Mutating a minibinder against a transglycosylase SLT domain-containing protein

The target is a bacterial transglycosylase SLT domain-containing protein.

Target sequence: MRSRSLALLAFVILFTFSCTNSTQSVITSGRASTPTPVATPTPIPTPTPEPIPTPIPTPTPRPTPITAEAIYEPEVEQWRIPVVEALQQYGLEEEEKTFMRVLWCESRGDPNAKNPESGASGLMQHIPSYWDDRATAAGFHGASPFDPIANIYASVWLLDVGGWSHWECY

Starting minibinder sequence: MLEIIIQIEQVSARIQALVDEARAARRRDRALKKQPPSPANDAERARLQARVGELMSQLNPLWDKRYALRKQLEQLIRQALQQ

Computed backbone of the complex, before any changes:
């Protein structure tokens, strides 16, 4: 049964409301009603806007600036590249060593890890009641916390917002 | 049911404002980390880090509240479907 997209609509409403609020300045500038008289139609400049926006090329993968000699346990090494990619997307590249160490401590690199008491799930042990919000914020709406890519990206989003305070393994 | 939806929207707006501020403070702190150390930079970084901690302490109970409200709404919908 499809749940209503109320959460999605609320997201959109919040963002659009911010945009609409900025419009008021456009409309009610009573002082702007004393504009210097605008000369009736200046010669129409050749409208050149803009350049057609070139389609953004698929980003060429830049070689990740990671040490060729990075040494992590084999179980977490398999996740290093997606971790580095997510950190780069958020400008958190300097956090790689800490992220990999915390990932080892939280799950030992097992994307199916689950704490039976708290329900904490996946590589970075997200609590189920917070997971959907974190995954959605990171662009992975509807993903399982056991999906290793979604778990990594949701974790990097949370790191960007609040730092390491949500992980006791830190 | 309508009252719970309104509360969820109010909490969500509050959460978003705090998230935006925390992210901005963390990003400014990281930008200052890239500059040469100075007493002024160190003091501002400490202020930003303390502010992020304050914001997270406010966010955690709001996330819990929104989760509880969503569960209440889900239960009301389920009851209405059962008649």
């Amino acid at each position: 049964m499809r749940s209503r997209s109320l959460a999605l609509l609320a997201f959109v409403i919040l963002f659009t409301f911010s945009c609409t609020n900025s419009t008021q300045s456009v409309i009610t500038s009573g002082r702007a009603s004393t504009p210097t008289p605008v000369a009736t139609p200046t010669p129409i400049p050749t409208p050149t806007p803009e350049p057609i926006p070139t389609p953004i090329p698929t980003p060429t993968p830049r070689p990740t600036p990671i040490t060729a000699e990075a040494i992590y346990e084999p179980e977490v090494e398999q996740w290093r590249i997606p971790v580095v990619e997510a950190l780069q997307q958020y400008g958190l590249e300097e956090e790689e060593k800490t992220f990999m160490r915390v990932l080892w401590c939280e799950s030992r690199g097992d994307p199916n890890a689950k704490n039976p008491e708290s329900g904490a799930s996946g590589l970075m042990q997200h609590i189920p009641s917070y997971w959907d919000d974190r995954a959605t914020a990171a662009g992975f709406h509807g993903a399982s916390p056991f999906d290793p890519i979604a778990n990594i990206y949701a974790s990097v989003w949370l790191l960007d917002v609040g730092g390491w305070s949500h992980w006791e393994c830190y | 049911m309508l009252e719970i939806i309104i509360q969820i929207e109010q909490v969500s707006a509050r959460i978003q404002a705090l998230v935006d501020e925390a992210r901005a403070a963390r990003r400014r702190d990281r930008a200052l980390k890239k500059q040469p150390p100075s007493p002024a930079n160190d003091a501002e970084r400490a202020r930003l880090q303390a502010r992020v901690g304050e914001l997270m302490s406010q966010l955690n109970p709001l996330w819990d509240k929104r989760y509880a409200l969503r569960k209440q709404l889900e239960q009301l919908i389920r009851q209405a479907l059962q008649q």

Every structure and binding outcome here is a computed prediction rather than a measurement.

The first candidate is A22M+R70P, which, per the model, probably impairs recognition of the target severely. In the parent sequence, A22 on the binder's first helix rests against target V161, and R70 on its second helix forms a salt bridge with target D133. The mutant cannot be placed reliably on the target. Methionine may crowd its site, while proline removes a charge and tends to break helices, so either could be responsible.

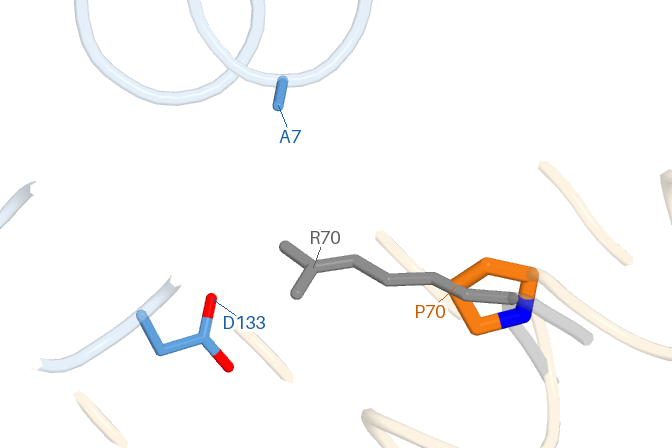
R70P near target D133, with the old side chain in gray, the new one in orange and target residues in blue. Throughout, dashed lines are the polar contacts of just the one model drawn; only those that persist from model to model count as bonds in the text.

With the parent sequence as the baseline, W63I lowers predicted affinity. Both side chains at this second-helix position touch target Y130, but the binder shifts, and its R30 gains a hydrogen bond to the backbone of target G91. Isoleucine is probably a poor substitute for a broad aromatic ring beside the target's tyrosine.

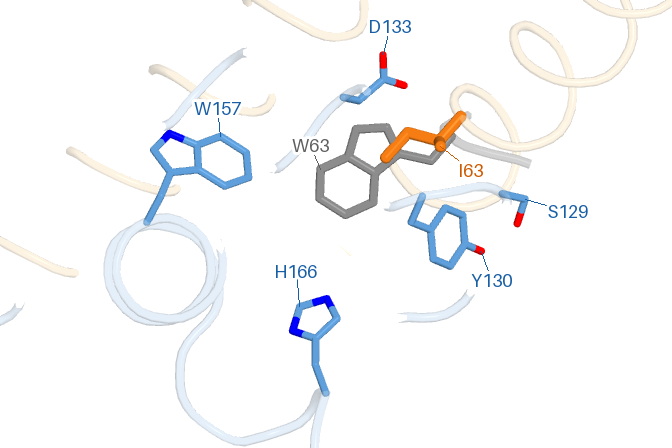
W63I with target S129, Y130, D133, W157 and H166.

Computed against the parent sequence, Y67H+A68D is positive for binding. On the second helix, histidine keeps the tyrosine's contact with target S129, while position 68 makes no lasting target contact before or after. The binder moves, and its R23 stops packing against target D160. The smaller ring may suit this polar spot, though the contacts do not clearly explain the gain. Both mutations carry forward.

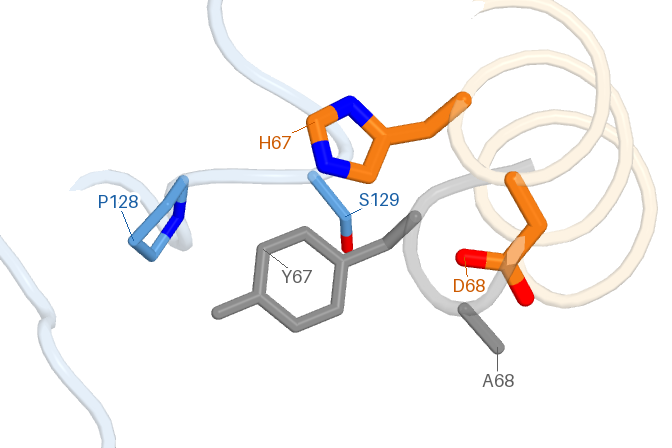
Y67H+A68D with target P128 and S129.

The modelled interaction made by A22Y+M56G+R70V loses a great deal of strength against the parent sequence, and no convincing complex emerges. Tyrosine adds bulk beside target V161, glycine removes the second-helix methionine that lay across target V161, G162 and H166, and valine cannot pair with target D133. Any of these could contribute.

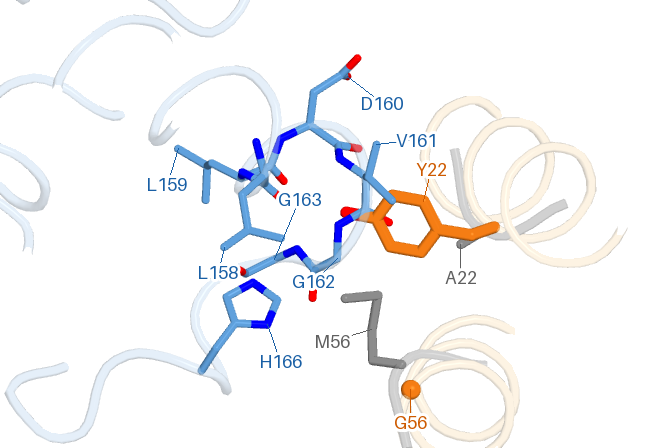
A22Y and M56G with target L158 through G163 and H166.

For A22I, predicted binding is far lower. The parent's alanine touches target V161, and replacing it is enough to leave the binder without a dependable docking position. The likely explanation is a space that fits a methyl group and little more, which also agrees with the candidates that put methionine or tyrosine here.

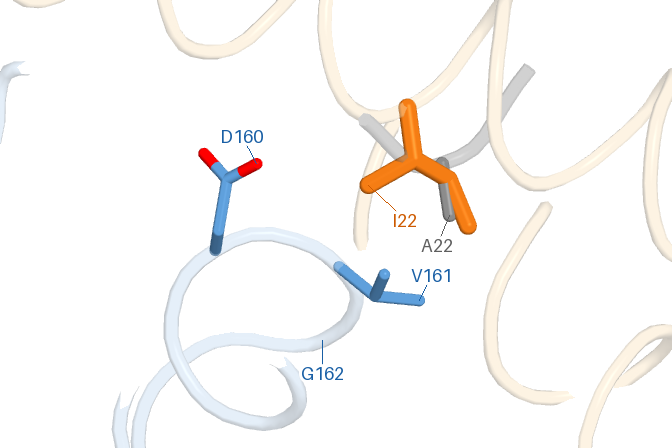
A22I with target D160, V161 and G162.

According to the model, R23L+R30K probably impairs recognition badly. Both arginines sit on the binder's first helix, where R23 pairs with target D160 and leans on V161, and R30 touches target L92. The mutant's placement is uncertain. Losing a positive charge beside the aspartate is a plausible cause, but the lysine may matter too.

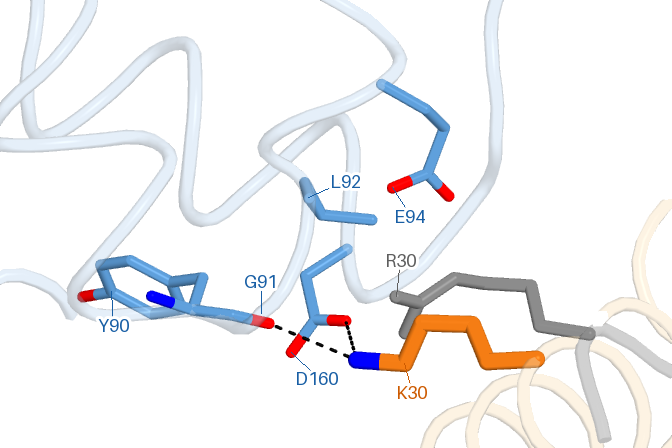
R30K with target Y90, G91, L92, E94 and D160.

Relative to the parent sequence, Q16L+V19I+R23P sharply lowers computed affinity and yields no trustworthy complex. On the parent's first helix, Q16 has no stable target contact, while V19 nestles against target W157 and V161. Isoleucine may overfill that space, and proline both removes the salt bridge to target D160 and risks kinking the helix.

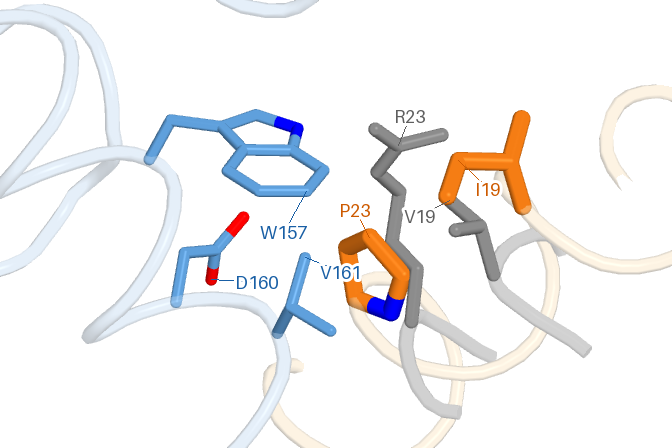
R23P and V19I with target W157, D160 and V161.

Compared with the parent sequence, R26N+W63F comes out roughly flat for predicted binding. On the first helix, R26 hydrogen-bonds to the backbone of target L159 and D160 and lies along D160 through G163. Asparagine gives up the packing but keeps the hydrogen bonds. Phenylalanine retains the tryptophan's contacts with target Y130 and D133 but loses W157. The binder shifts, and its R23 packs against target D160 again. A hydrogen-bond donor and an aromatic ring may be the essentials at these positions. Neither mutation is kept.

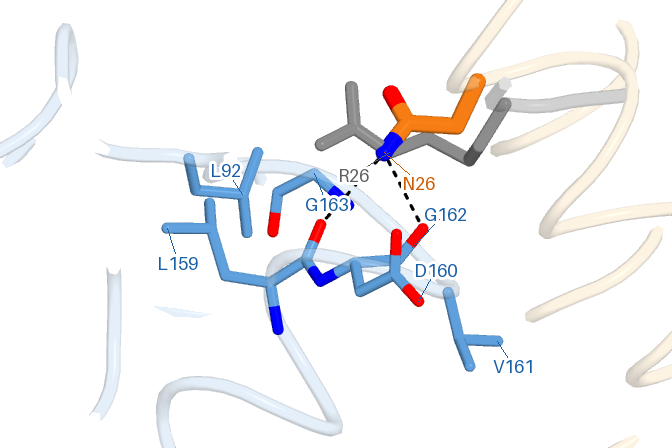
R26N with target L92 and L159 through G163.

The predicted interaction made by D64A gains strength over the parent sequence. This second-helix aspartate hydrogen-bonds to target S129 and touches Y130. Alanine keeps only the tyrosine contact, while the binder's neighboring W63 now also reaches target R134 and L158. Partly burying a charge may have cost more than its hydrogen bond repaid, and the smaller residue may let the tryptophan settle in. D64A joins the parent sequence.

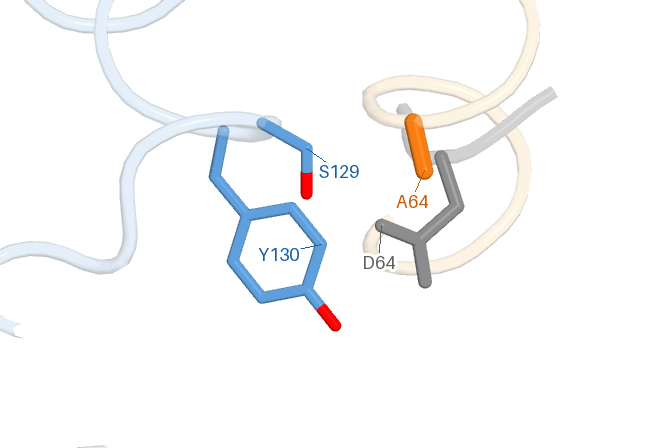
D64A with target S129 and Y130.

For R26W, modelled binding is lower. Tryptophan covers much of the same surface as arginine and adds packing against target L92 and L159, but the hydrogen bonds to the backbone of target L159 and D160 disappear. Binder R30 also loses a salt bridge to target D160, although binder R23 gains a main-chain hydrogen bond with target V161. Packing apparently does not make up for the lost polar contacts.

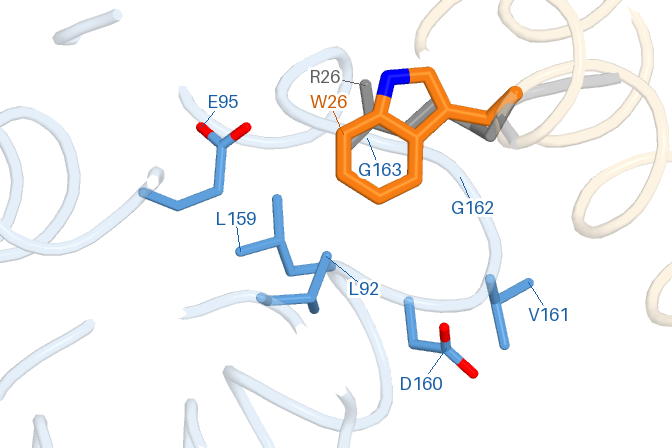
R26W with target L92, E95 and L159 through G163.

Per the model, V19M+R27L+R70M probably does major harm to recognition. Binder R27 and R70 form salt bridges with target D160 and D133, respectively, and neither uncharged replacement stays in touch with the target. The methionine at position 19 still meets target W157, but in the shifted complex both it and binder R23 lose target V161. The damage may be electrostatic, steric or both.

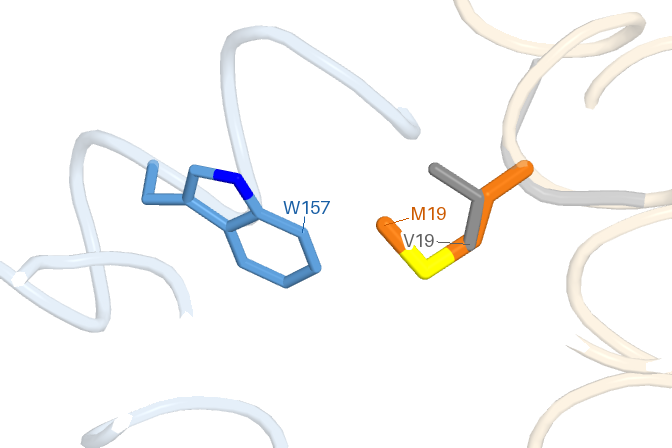
V19M with target W157.

Taking the parent sequence as the baseline, R23A+R26K+N60W greatly lowers expected affinity, with no reliable bound arrangement. Alanine cannot pair with target D160, and lysine keeps a charge but lacks the flat, hydrogen-bonding tip of arginine. On the second helix, a bulky tryptophan replaces an asparagine that touches target Y130 and hydrogen-bonds to R134. Their individual effects cannot be separated.

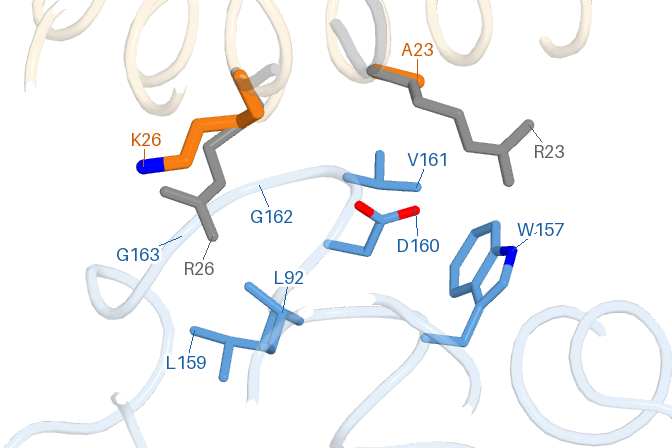
R26K and R23A with target L92, W157 and L159 through G163.

Computed against the parent sequence, N60E+R66H+Q75A is positive for binding. All three sit on the second helix. Glutamate stays against target Y130 and hydrogen-bonds to target H166 in place of R134. Histidine trades the arginine's salt bridge to target D133 for a hydrogen bond and packing with the same residue. Position 75 has no persistent target contact either way, and binder W63 loses touch with target L158. The rearranged polar contacts may fit better, but no single mutation can take the credit. All three carry forward.

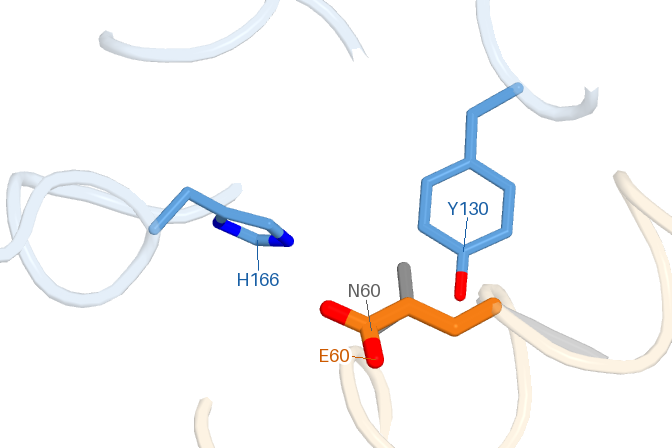
N60E with target Y130 and H166.

The interaction made by R26L+W63D+H67Y is predicted to be far weaker than that of the parent sequence, and the binder finds no credible placement. Leucine's side chain cannot hydrogen-bond to the target backbone. Aspartate puts a negative charge where tryptophan sat among target Y130, D133, R134 and W157. Tyrosine replaces a histidine that now hydrogen-bonds to target D132 as well as touching S129. Each is a plausible liability.

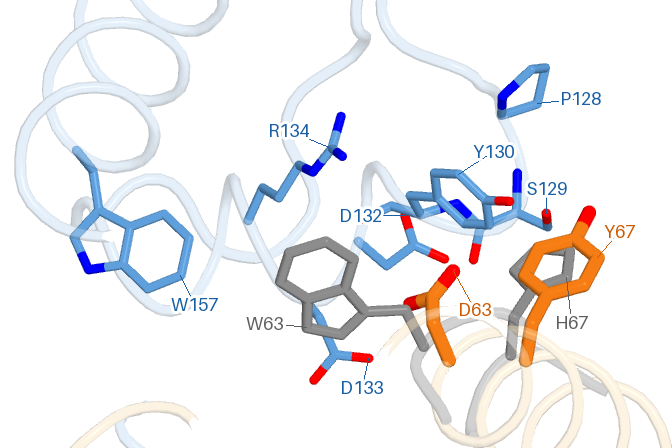
W63D and H67Y with target S129, Y130, D132, D133, R134 and W157.

For E60M, predicted binding is about steady. Methionine keeps the contact with target Y130 but drops the hydrogen bond to target H166. Binder M56 also parts from target V161, and binder A64 from target Y130. That these losses cost so little suggests the glutamate's hydrogen bond is dispensable. The parent sequence keeps E60.

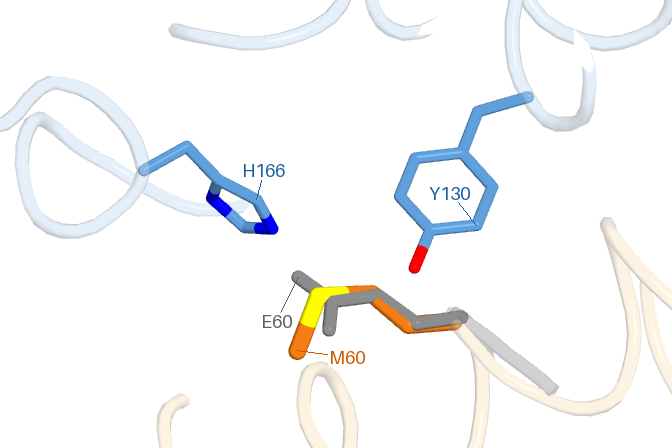
E60M with target Y130 and H166.

In the model, H67Q probably leaves recognition intact. Like histidine, glutamine touches target S129, and it also rests against D132 and hydrogen-bonds to the backbone of target P128 and D132. The binder shifts, taking its A22 away from target V161. Either medium-sized polar residue seems to serve here, and H67 stays.

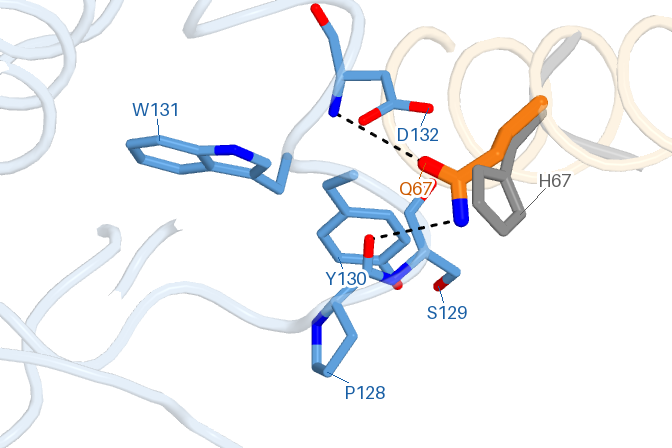
H67Q with target P128 through D132.

With the parent sequence as the baseline, R26E lowers predicted affinity steeply. Glutamate still lies along target V161 through G163, but the hydrogen bonds to the backbone of target L159 and D160 are gone. The binder moves, and its A22 loses target V161. A carboxylate cannot donate hydrogen bonds to backbone carbonyls, and it is probably repelled by target D160 as well.

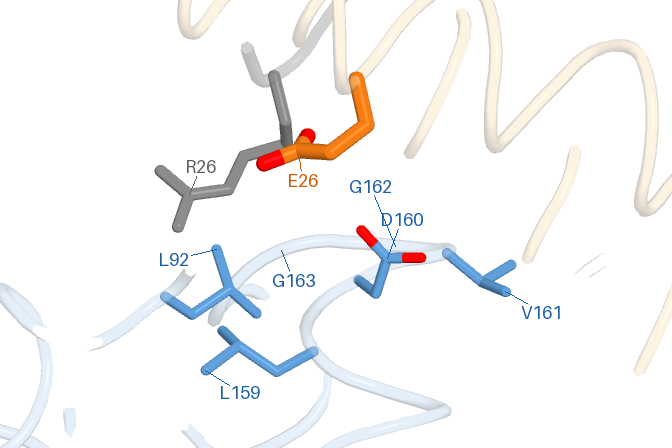
R26E with target L92 and L159 through G163.

The best design overall is the starting sequence with N60E+D64A+R66H+Y67H+A68D+Q75A. It is predicted to bind far better than the start, and its interface is modelled with confidence.

Final sequence: MLEIIIQIEQVSARIQALVDEARAARRRDRALKKQPPSPANDAERARLQARVGELMSQLEPLWAKHHDLRKQLEALIRQALQQ

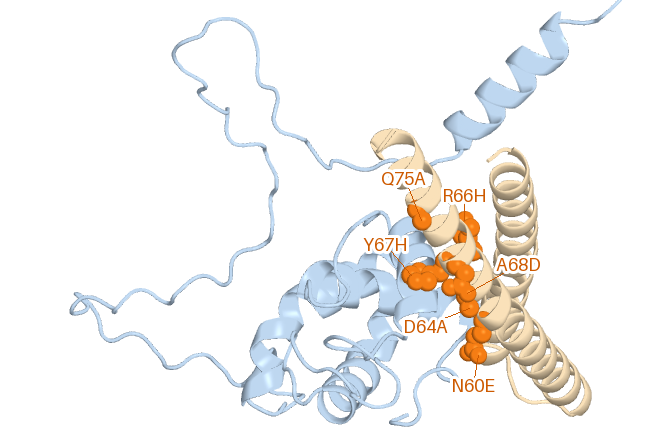
The final complex, with the target in pale blue, the binder in pale orange and side chains that differ from the start as orange spheres.

The predictions favor a binder whose first helix fits closely around target V161 and brings positive charge to target D160. Binder V19 and A22 provide the close fit, with V52 and M56 from the second helix covering target G162. Position 22 appears to need a side chain as small as alanine. Binder R23, R27 and R30 supply the salt bridges, although none is mutated on its own. Position 26 favors a side chain that donates hydrogen bonds to the backbone of target L159 and D160. Arginine does this, as does asparagine when paired with W63F.

On the second helix, the predictions favor an aromatic residue at position 63, against target Y130 and its neighbors, and a small, uncharged alanine over aspartate at position 64. Binder H66 and H67 offer hydrogen bonds to target D133 and D132, with glutamine about as good at 67. Position 60 accepts either glutamate or methionine.

The clearest things to avoid are extra bulk at binder position 22, a negative charge or packing alone at 26, and loss of the aromatic ring at 63. The combined mutations also argue, less directly, against removing the salt bridges at positions 23, 27 and 70 or putting proline or glycine into the contacting helices.